# A nanobody interface with a PIN family toxin

The target was the PIN family toxin component of a toxin-antitoxin system.

Target sequence: MRIVLDTNAVVSALVWGGTPFKLVQAAVDGDLVLCTSPALLTELREVLTRGHLASRLEQRRSSVEEALLLYGALTIAVSPLSVPRVVPSDAEDDHVIAAAVAAEAVFLVSGDRHLLALGNHQGVRIVTPAEAVRLIAVG

Starting nanobody, numbered sequentially along the chain: QVQLVESGGGLVQAEGSLRLSCLVSGDVFTMLLAGWYRQAPGKQREFVARIFLNYRIYYADSVRGRFTISKDNSKKTLYLQMGSLQPEDTAVYYCRLLTVAGYWGQGTQVTVSS

The two are predicted to dock like this:
Amino acid sequence: MRIVLDTNAVVSALVWGGTPFKLVQAAVDGDLVLCTSPALLTELREVLTRGHLASRLEQRRSSVEEALLLYGALTIAVSPLSVPRVVPSDAEDDHVIAAAVAAEAVFLVSGDRHLLALGNHQGVRIVTPAEAVRLIAVG
Amino acid sequence: QVQLVESGGGLVQAEGSLRLSCLVSGDVFTMLLAGWYRQAPGKQREFVARIFLNYRIYYADSVRGRFTISKDNSKKTLYLQMGSLQPEDTAVYYCRLLTVAGYWGQGTQVTVSS
Repeated sequence: MRIVLDTNAVVSALVWGGTPFKLVQAAVDGDLVLCTSPALLTELREVLTRGHLASRLEQRRSSVEEALLLYGALTIAVSPLSVPRVVPSDAEDDHVIAAAVAAEAVFLVSGDRHLLALGNHQGVRIVTPAEAVRLIAVG
Repeated sequence: QVQLVESGGGLVQAEGSLRLSCLVSGDVFTMLLAGWYRQAPGKQREFVARIFLNYRIYYADSVRGRFTISKDNSKKTLYLQMGSLQPEDTAVYYCRLLTVAGYWGQGTQVTVSS
């Protein structure tokens, strides 16, 4: 099954080791396919270069570039044909929805209230990280 | 092109120790996701230990406290220190590396006698 993580979920997984990290480990084991897009990778780079996150990675003998290389290696990039306005209050949410639709993802994983309020969009079910972990039986 | 070569396997008595090495050759810049798996006769390959982004380390429940994964980026080598070995640890041990693509070694046999 293919899934898309919003940027905050990716940051939680790679920097903090939170619940979304279980989804990353499932992808490593071949139990699911993580999908992304060029726009989402650009957003991830921008977020990770914020001083506190970059410093956190450096304290652990890692870097923003290493985290991006790792995530790029774990994911399959899709290129949406368009990015319709779906969430009026947050254009970044439109990019993650476009990626999830283009990937034909089963789940879009997010803690964002705006995305969760959509529930389902063009066959993509929007769920929290905890819901996603439970639904794929990652443990 | 990347190649992984495991070494350090062998025959050891129960409660003994072994250190496995996995030498990475080829055009590899870092070992950002590296790990060990094992396969006992007639069983599926199972996860043993993984290191992630230089610092996040995970172990299978069956080996936690007995095994230690580590790496040396300058030597391009991944290690697995195995202590308190038991007969059920008998398996072929494989290293795995994820860079731009996923790579597996050919395996090294570990046999633990009672």

All structures and changes in binding described here were predicted computationally, and none was observed in an experiment.

## CDR2 and the target surface around Leu14 and Leu70

The first design combined four mutations in the nanobody: phenylalanine 52 to isoleucine, asparagine 54 to glycine, tyrosine 58 to glutamate and leucine 98 to isoleucine. The result was a predicted loss, and the starting sequence remained the working design. In that sequence, Phe52 lay against the target's Phe21, Val24 and Leu70, while Asn54 rested on target Arg61 and formed hydrogen bonds to its backbone and to Glu66. Tyr58 only grazed target Gln25, and Leu98, in CDR3, met target Ala73 and Leu74. The variant could not be placed reliably on the target. Glycine could not have supplied the side-chain bonds of Asn54, but the loss could not be assigned to any one of the four mutations.

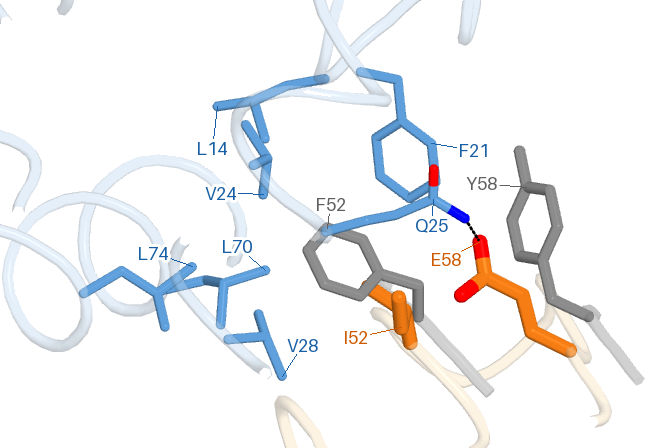
Phenylalanine 52 to isoleucine and tyrosine 58 to glutamate near target Phe21, Val24, Gln25 and Leu70, with old side chains in gray, new ones in orange and target residues in blue. The close-ups each come from a single predicted structure, whose polar contacts are dashed; only those that persist from model to model count as bonds in the text.

Mutating leucine 53 to methionine gave a design expected to be a weaker binder. This CDR2 leucine sat against the target's Leu14, Ala67 and Leu70, a nonpolar patch formed by helical residues. With methionine, no dependable binding arrangement emerged. Methionine is also hydrophobic, but it is longer, unbranched and more flexible, so the patch appeared to require a particular shape as well as nonpolar character.

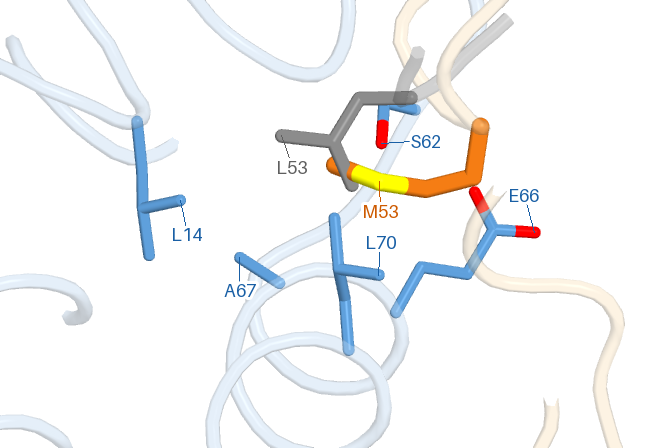
Leucine 53 to methionine, overlaid on the earlier pose beside target Leu14, Ala67 and Leu70.

A predicted loss also followed the mutation of leucine 53 to glutamine, and the position of the nanobody was again uncertain. Had the original arrangement held, a polar amide would have replaced the leucine methyl groups next to target Leu14 and Leu70. Those side chains offer no hydrogen bonds to compensate for the water an amide gives up on burial.

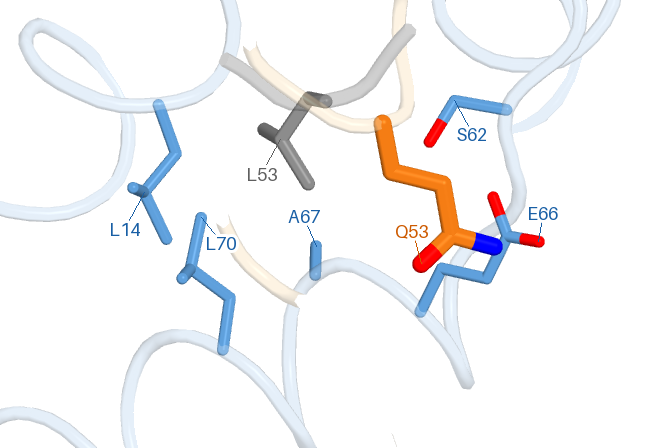
Leucine 53 to glutamine, superimposed on the earlier pose near target Leu14, Ala67 and Leu70.

The next design changed leucine 53 to arginine and was expected to bind more weakly. Target Glu66 lay close enough to suggest a salt bridge, but no well-defined complex was obtained. Any attraction to that glutamate was presumably outweighed by the difficulty of fitting a long, charged side chain where leucine had covered nonpolar surface.

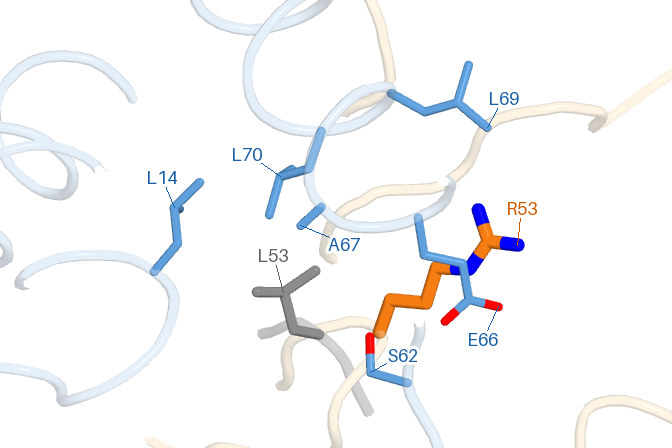
Leucine 53 to arginine, placed on the earlier pose with target Leu14, Glu66, Ala67 and Leu70.

With leucine 53 mutated to lysine, the prediction was once more a loss. Lysine carries its charge on a slimmer chain than arginine, yet it too left the binding arrangement unresolved, probably because it could not reproduce the compact fit against target Leu14, Ala67 and Leu70. The working design kept Leu53.

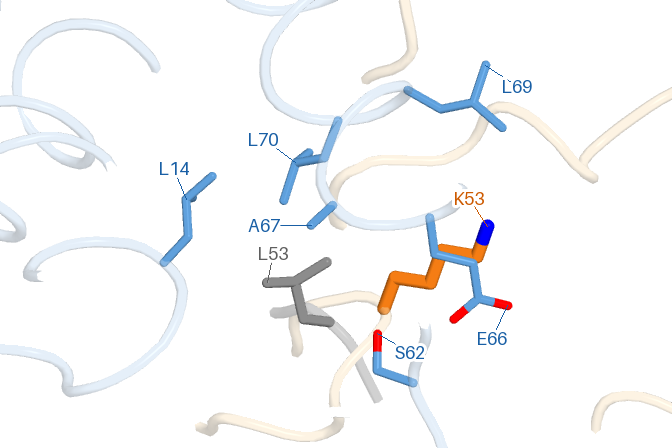
Leucine 53 to lysine, overlaid on the earlier pose among target Leu14, Glu66, Ala67 and Leu70.

Further along CDR2, changing tyrosine 55 to lysine produced a predicted loss. The tyrosine had formed hydrogen bonds to the backbone of target Leu14 and Val15 and had leaned against target Arg60. The lysine variant had no trustworthy placement. It lacked the aromatic ring and would have brought a positive charge close to the arginine, either of which could have been responsible.

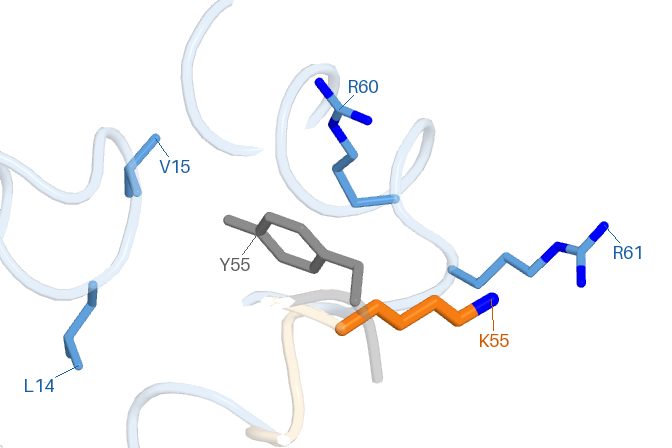
Tyrosine 55 to lysine, superimposed on the earlier pose near target Leu14, Val15 and Arg60.

The mutation of tyrosine 55 to phenylalanine brought a predicted gain, and this variant became the working design. Without the hydroxyl, the bonds to the target backbone disappeared, and the ring lay against target Leu57, Arg60 and Ser62. Elsewhere, the nanobody's Leu33 gained contact with target Leu74, while its Tyr37, Arg50 and Arg96 lost their hydrogen bonds to target Asp29, Gln25 and the Val28 backbone, respectively. That the design improved despite these losses suggested that the fit of the ring mattered more than the hydroxyl's bonds.

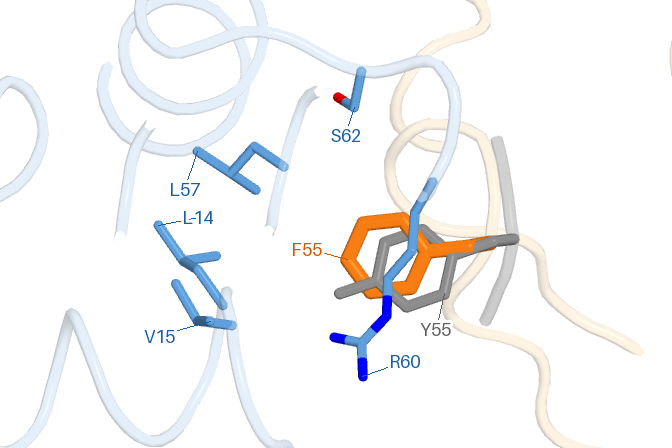
Tyrosine 55 to phenylalanine, with target Leu14, Val15, Leu57, Arg60 and Ser62.

In this new background, mutating leucine 53 to isoleucine caused a large predicted loss. The leucine had been lying against target Glu66, Ala67 and Leu70, whereas the isoleucine variant could not be positioned with confidence. The two residues have the same size and similar hydrophobicity, but isoleucine branches one carbon nearer the backbone. Together with the earlier substitutions, this pointed to a close steric requirement for leucine.

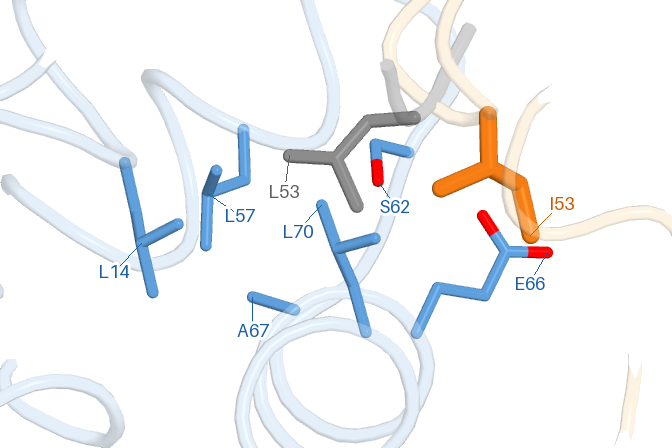
Leucine 53 to isoleucine, beside target Leu14, Glu66, Ala67 and Leu70.

## The CDR3 edge and the ring positions of CDR2

Changing threonine 99 to serine left predicted binding essentially unchanged, and the mutation was not kept. Both side chains only brushed target Ala73. At this peripheral CDR3 position, the extra methyl group of threonine seemed to contribute little.

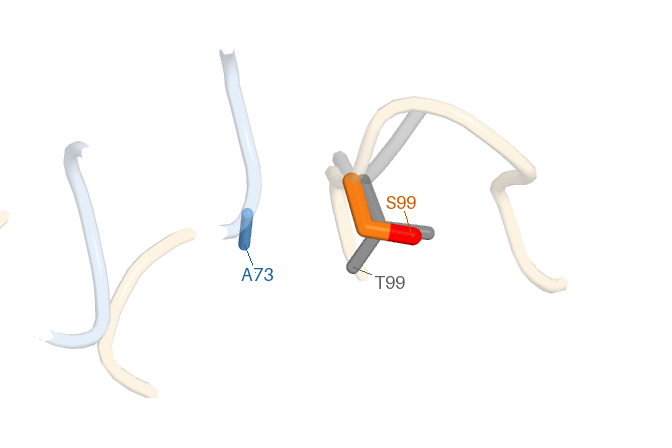
Threonine 99 to serine, next to target Ala73.

The design carrying phenylalanine 55 to aspartate was expected to be a much weaker binder. The ring had covered target Leu57, Arg60 and Ser62, and without it no reliable complex was found. Aspartate might in principle have paired with Arg60, but it offers little surface for packing. Since charges of both signs had now fared poorly here, the site seemed to favor an uncharged ring that could lie along the arginine.

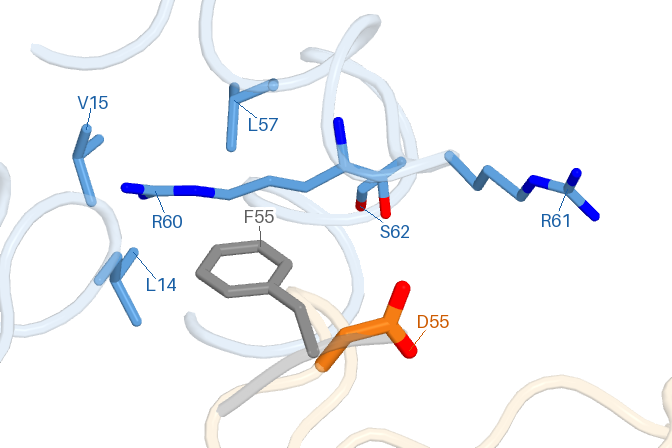
Phenylalanine 55 to aspartate, laid over the earlier pose with target Leu57, Arg60 and Ser62.

Made on its own, the mutation of phenylalanine 52 to isoleucine gave a predicted gain and was carried into the working design. Phe52 had touched target Phe21, Val28 and Leu70, and the isoleucine retained only Phe21 and Leu70. The contacts therefore did not explain the gain, although a smaller hydrophobic residue may have let the loop settle more comfortably. The same mutation had been part of the first design, in a different background, which showed how a combined loss can include a change that is useful elsewhere.

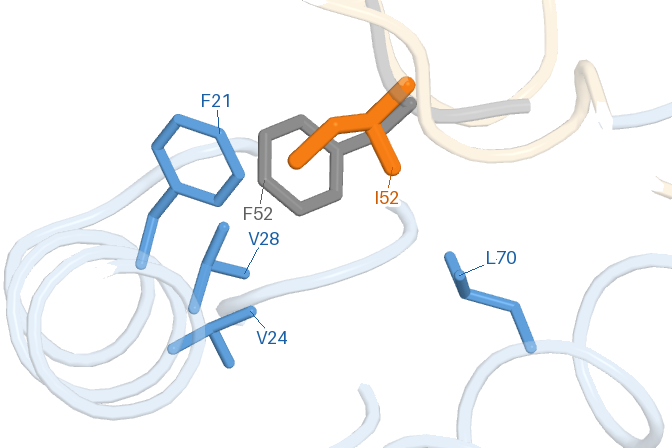
Phenylalanine 52 to isoleucine, with target Phe21, Val24, Val28 and Leu70.

## CDR1, CDR3 and the surface around target Phe21

Two mutations were then combined, leucine 32 to proline and arginine 56 to phenylalanine. The resulting nanobody was expected to be a stronger binder and became the working design. In CDR1, Leu32 had contacted only target Glu66 by this stage, whereas proline reached both Glu66 and Leu70 and may also have stiffened the loop. In CDR2, Arg56 had hydrogen bonded to the backbone of target Val15 and rested on Trp16, Gly17 and Phe21. Phenylalanine gave up the bond, kept the other contacts and added target Leu14, as might be expected of a ring on a largely aromatic and nonpolar surface.

Target Glu66 also acquired new partners in the nanobody: a packing contact from Thr30, a salt bridge from Lys71 and a hydrogen bond from Asn73. Neither mutation was tested alone, so the gain belonged to the pair.

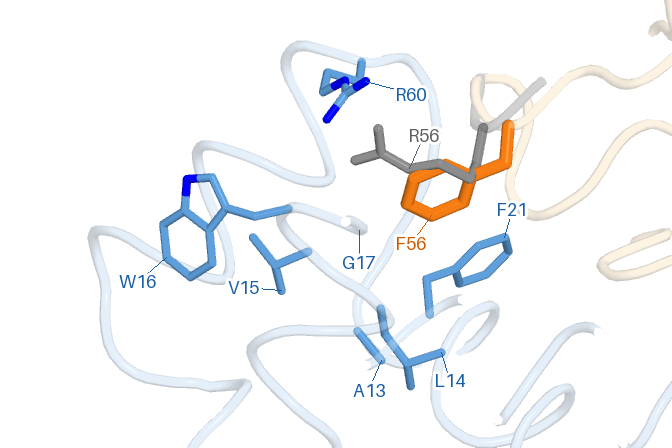
Arginine 56 to phenylalanine, near target Leu14, Val15, Trp16, Gly17 and Phe21.

No appreciable change in binding was predicted for valine 100 to leucine, and the working design kept valine. Neither residue maintained contact with the target, so the added length at this CDR3 position apparently found nothing to engage.

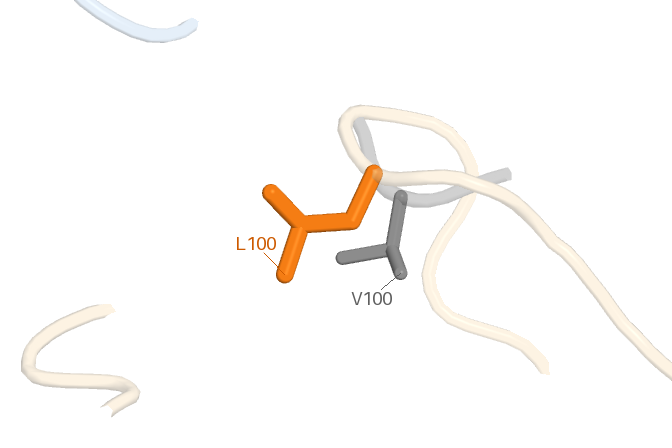
Valine 100 to leucine, with no target residue near enough to be drawn.

The following design joined tyrosine 58 to phenylalanine, threonine 99 to serine, valine 100 to leucine and glycine 102 to aspartate. It yielded a predicted gain, and all four mutations entered the working design. Phe58 lay against target Phe21 and Gln25, as the tyrosine had. Thr99 had rested on target Ala73, whereas serine only skimmed Ala73 and Leu69. Leu100 now reached target Leu69, and position 102 stayed clear of the target as either residue.

The nanobody's Arg50 and Arg96 recovered their hydrogen bonds to target Gln25 and the Val28 backbone, and its Leu98 gained contact with Ala73. Meanwhile, Ile52 lost target Leu70, and Phe55 lost target Leu57 and Ser62. These scattered changes suggested a small shift of the whole nanobody. The mutations at positions 99 and 100 had each been neutral alone, and no single member of the group could be credited.

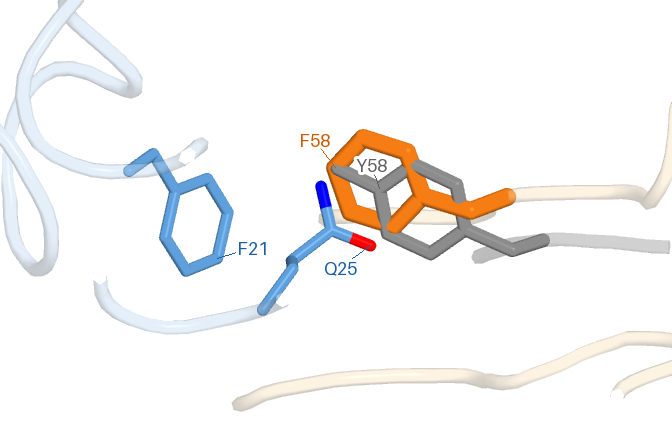
Tyrosine 58 to phenylalanine, beside target Phe21 and Gln25.

Mutating phenylalanine 56 to lysine together with serine 99 to threonine led to a predicted loss, and neither was retained. Lysine still touched target Leu14 and Phe21 but no longer reached Trp16 or Gly17. Threonine made the same glancing contacts with target Leu69 and Ala73 as serine. Because exchanging serine and threonine had made little difference earlier, the reduced coverage at position 56 was the likelier cause, although it was not isolated.

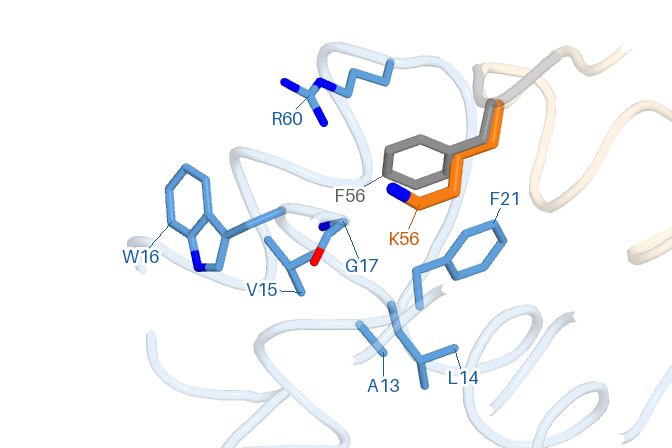
Phenylalanine 56 to lysine, with target Leu14, Trp16, Gly17 and Phe21.

The mutation of phenylalanine 29 to serine was predicted to be about neutral and was not adopted. This CDR1 position made no lasting contact with the target in either form, consistent with its tolerance of so large a change in size and polarity.

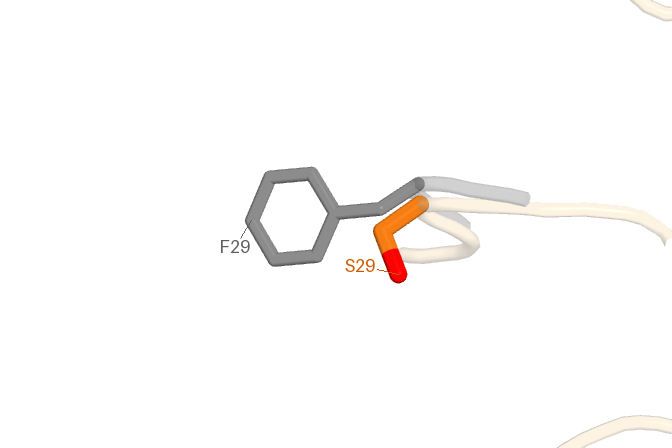
Phenylalanine 29 to serine, with no target residue within drawing range.

## The interface as a whole

The best design overall carried Pro32, Ile52, Phe55, Phe56, Phe58, Ser99, Leu100 and Asp102. It was expected to be a much stronger binder than the starting nanobody, and its interface was predicted with confidence.

Final sequence: QVQLVESGGGLVQAEGSLRLSCLVSGDVFTMPLAGWYRQAPGKQREFVARIILNFFIFYADSVRGRFTISKDNSKKTLYLQMGSLQPEDTAVYYCRLLSLADYWGQGTQVTVSS

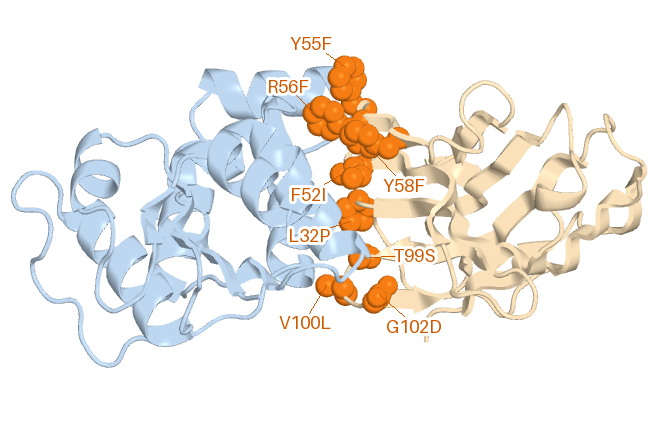
The whole final complex, with the target in pale blue, the nanobody in pale orange and the side chains that differ from the start as orange spheres.

The predictions favored a mainly hydrophobic interface carried by CDR2. Position 53 called for leucine, seated against target Leu14, Glu66, Ala67 and Leu70. Position 55 preferred phenylalanine along target Arg60, and position 52 did better with isoleucine than with phenylalanine beside target Phe21. Phenylalanines at 56 and 58 covered the target from Leu14 and Trp16 to Phe21 and Gln25, although both arrived with other mutations. On the flanks, the nanobody's Pro32, Leu33, Leu98 and Leu100 supplied nonpolar contacts to target Val28 and the helical face bearing Leu69, Leu70, Ala73 and Leu74.

Polar side chains complemented this packing, though their separate contributions were not tested. The nanobody's Thr30 bonded to target Glu66, Arg50 to Gln25 and Asp29, and Asn54 and Arg96 to the backbones of Arg61 and Val28, respectively. Positions 29 and 99 tolerated the substitutions tried. The predictions argued against replacing Leu53, even with a close relative, against a charge at position 55 and, less firmly, against lysine at position 56. On this target, they favored well-fitted nonpolar side chains at the centre over charges placed there to reach a nearby partner.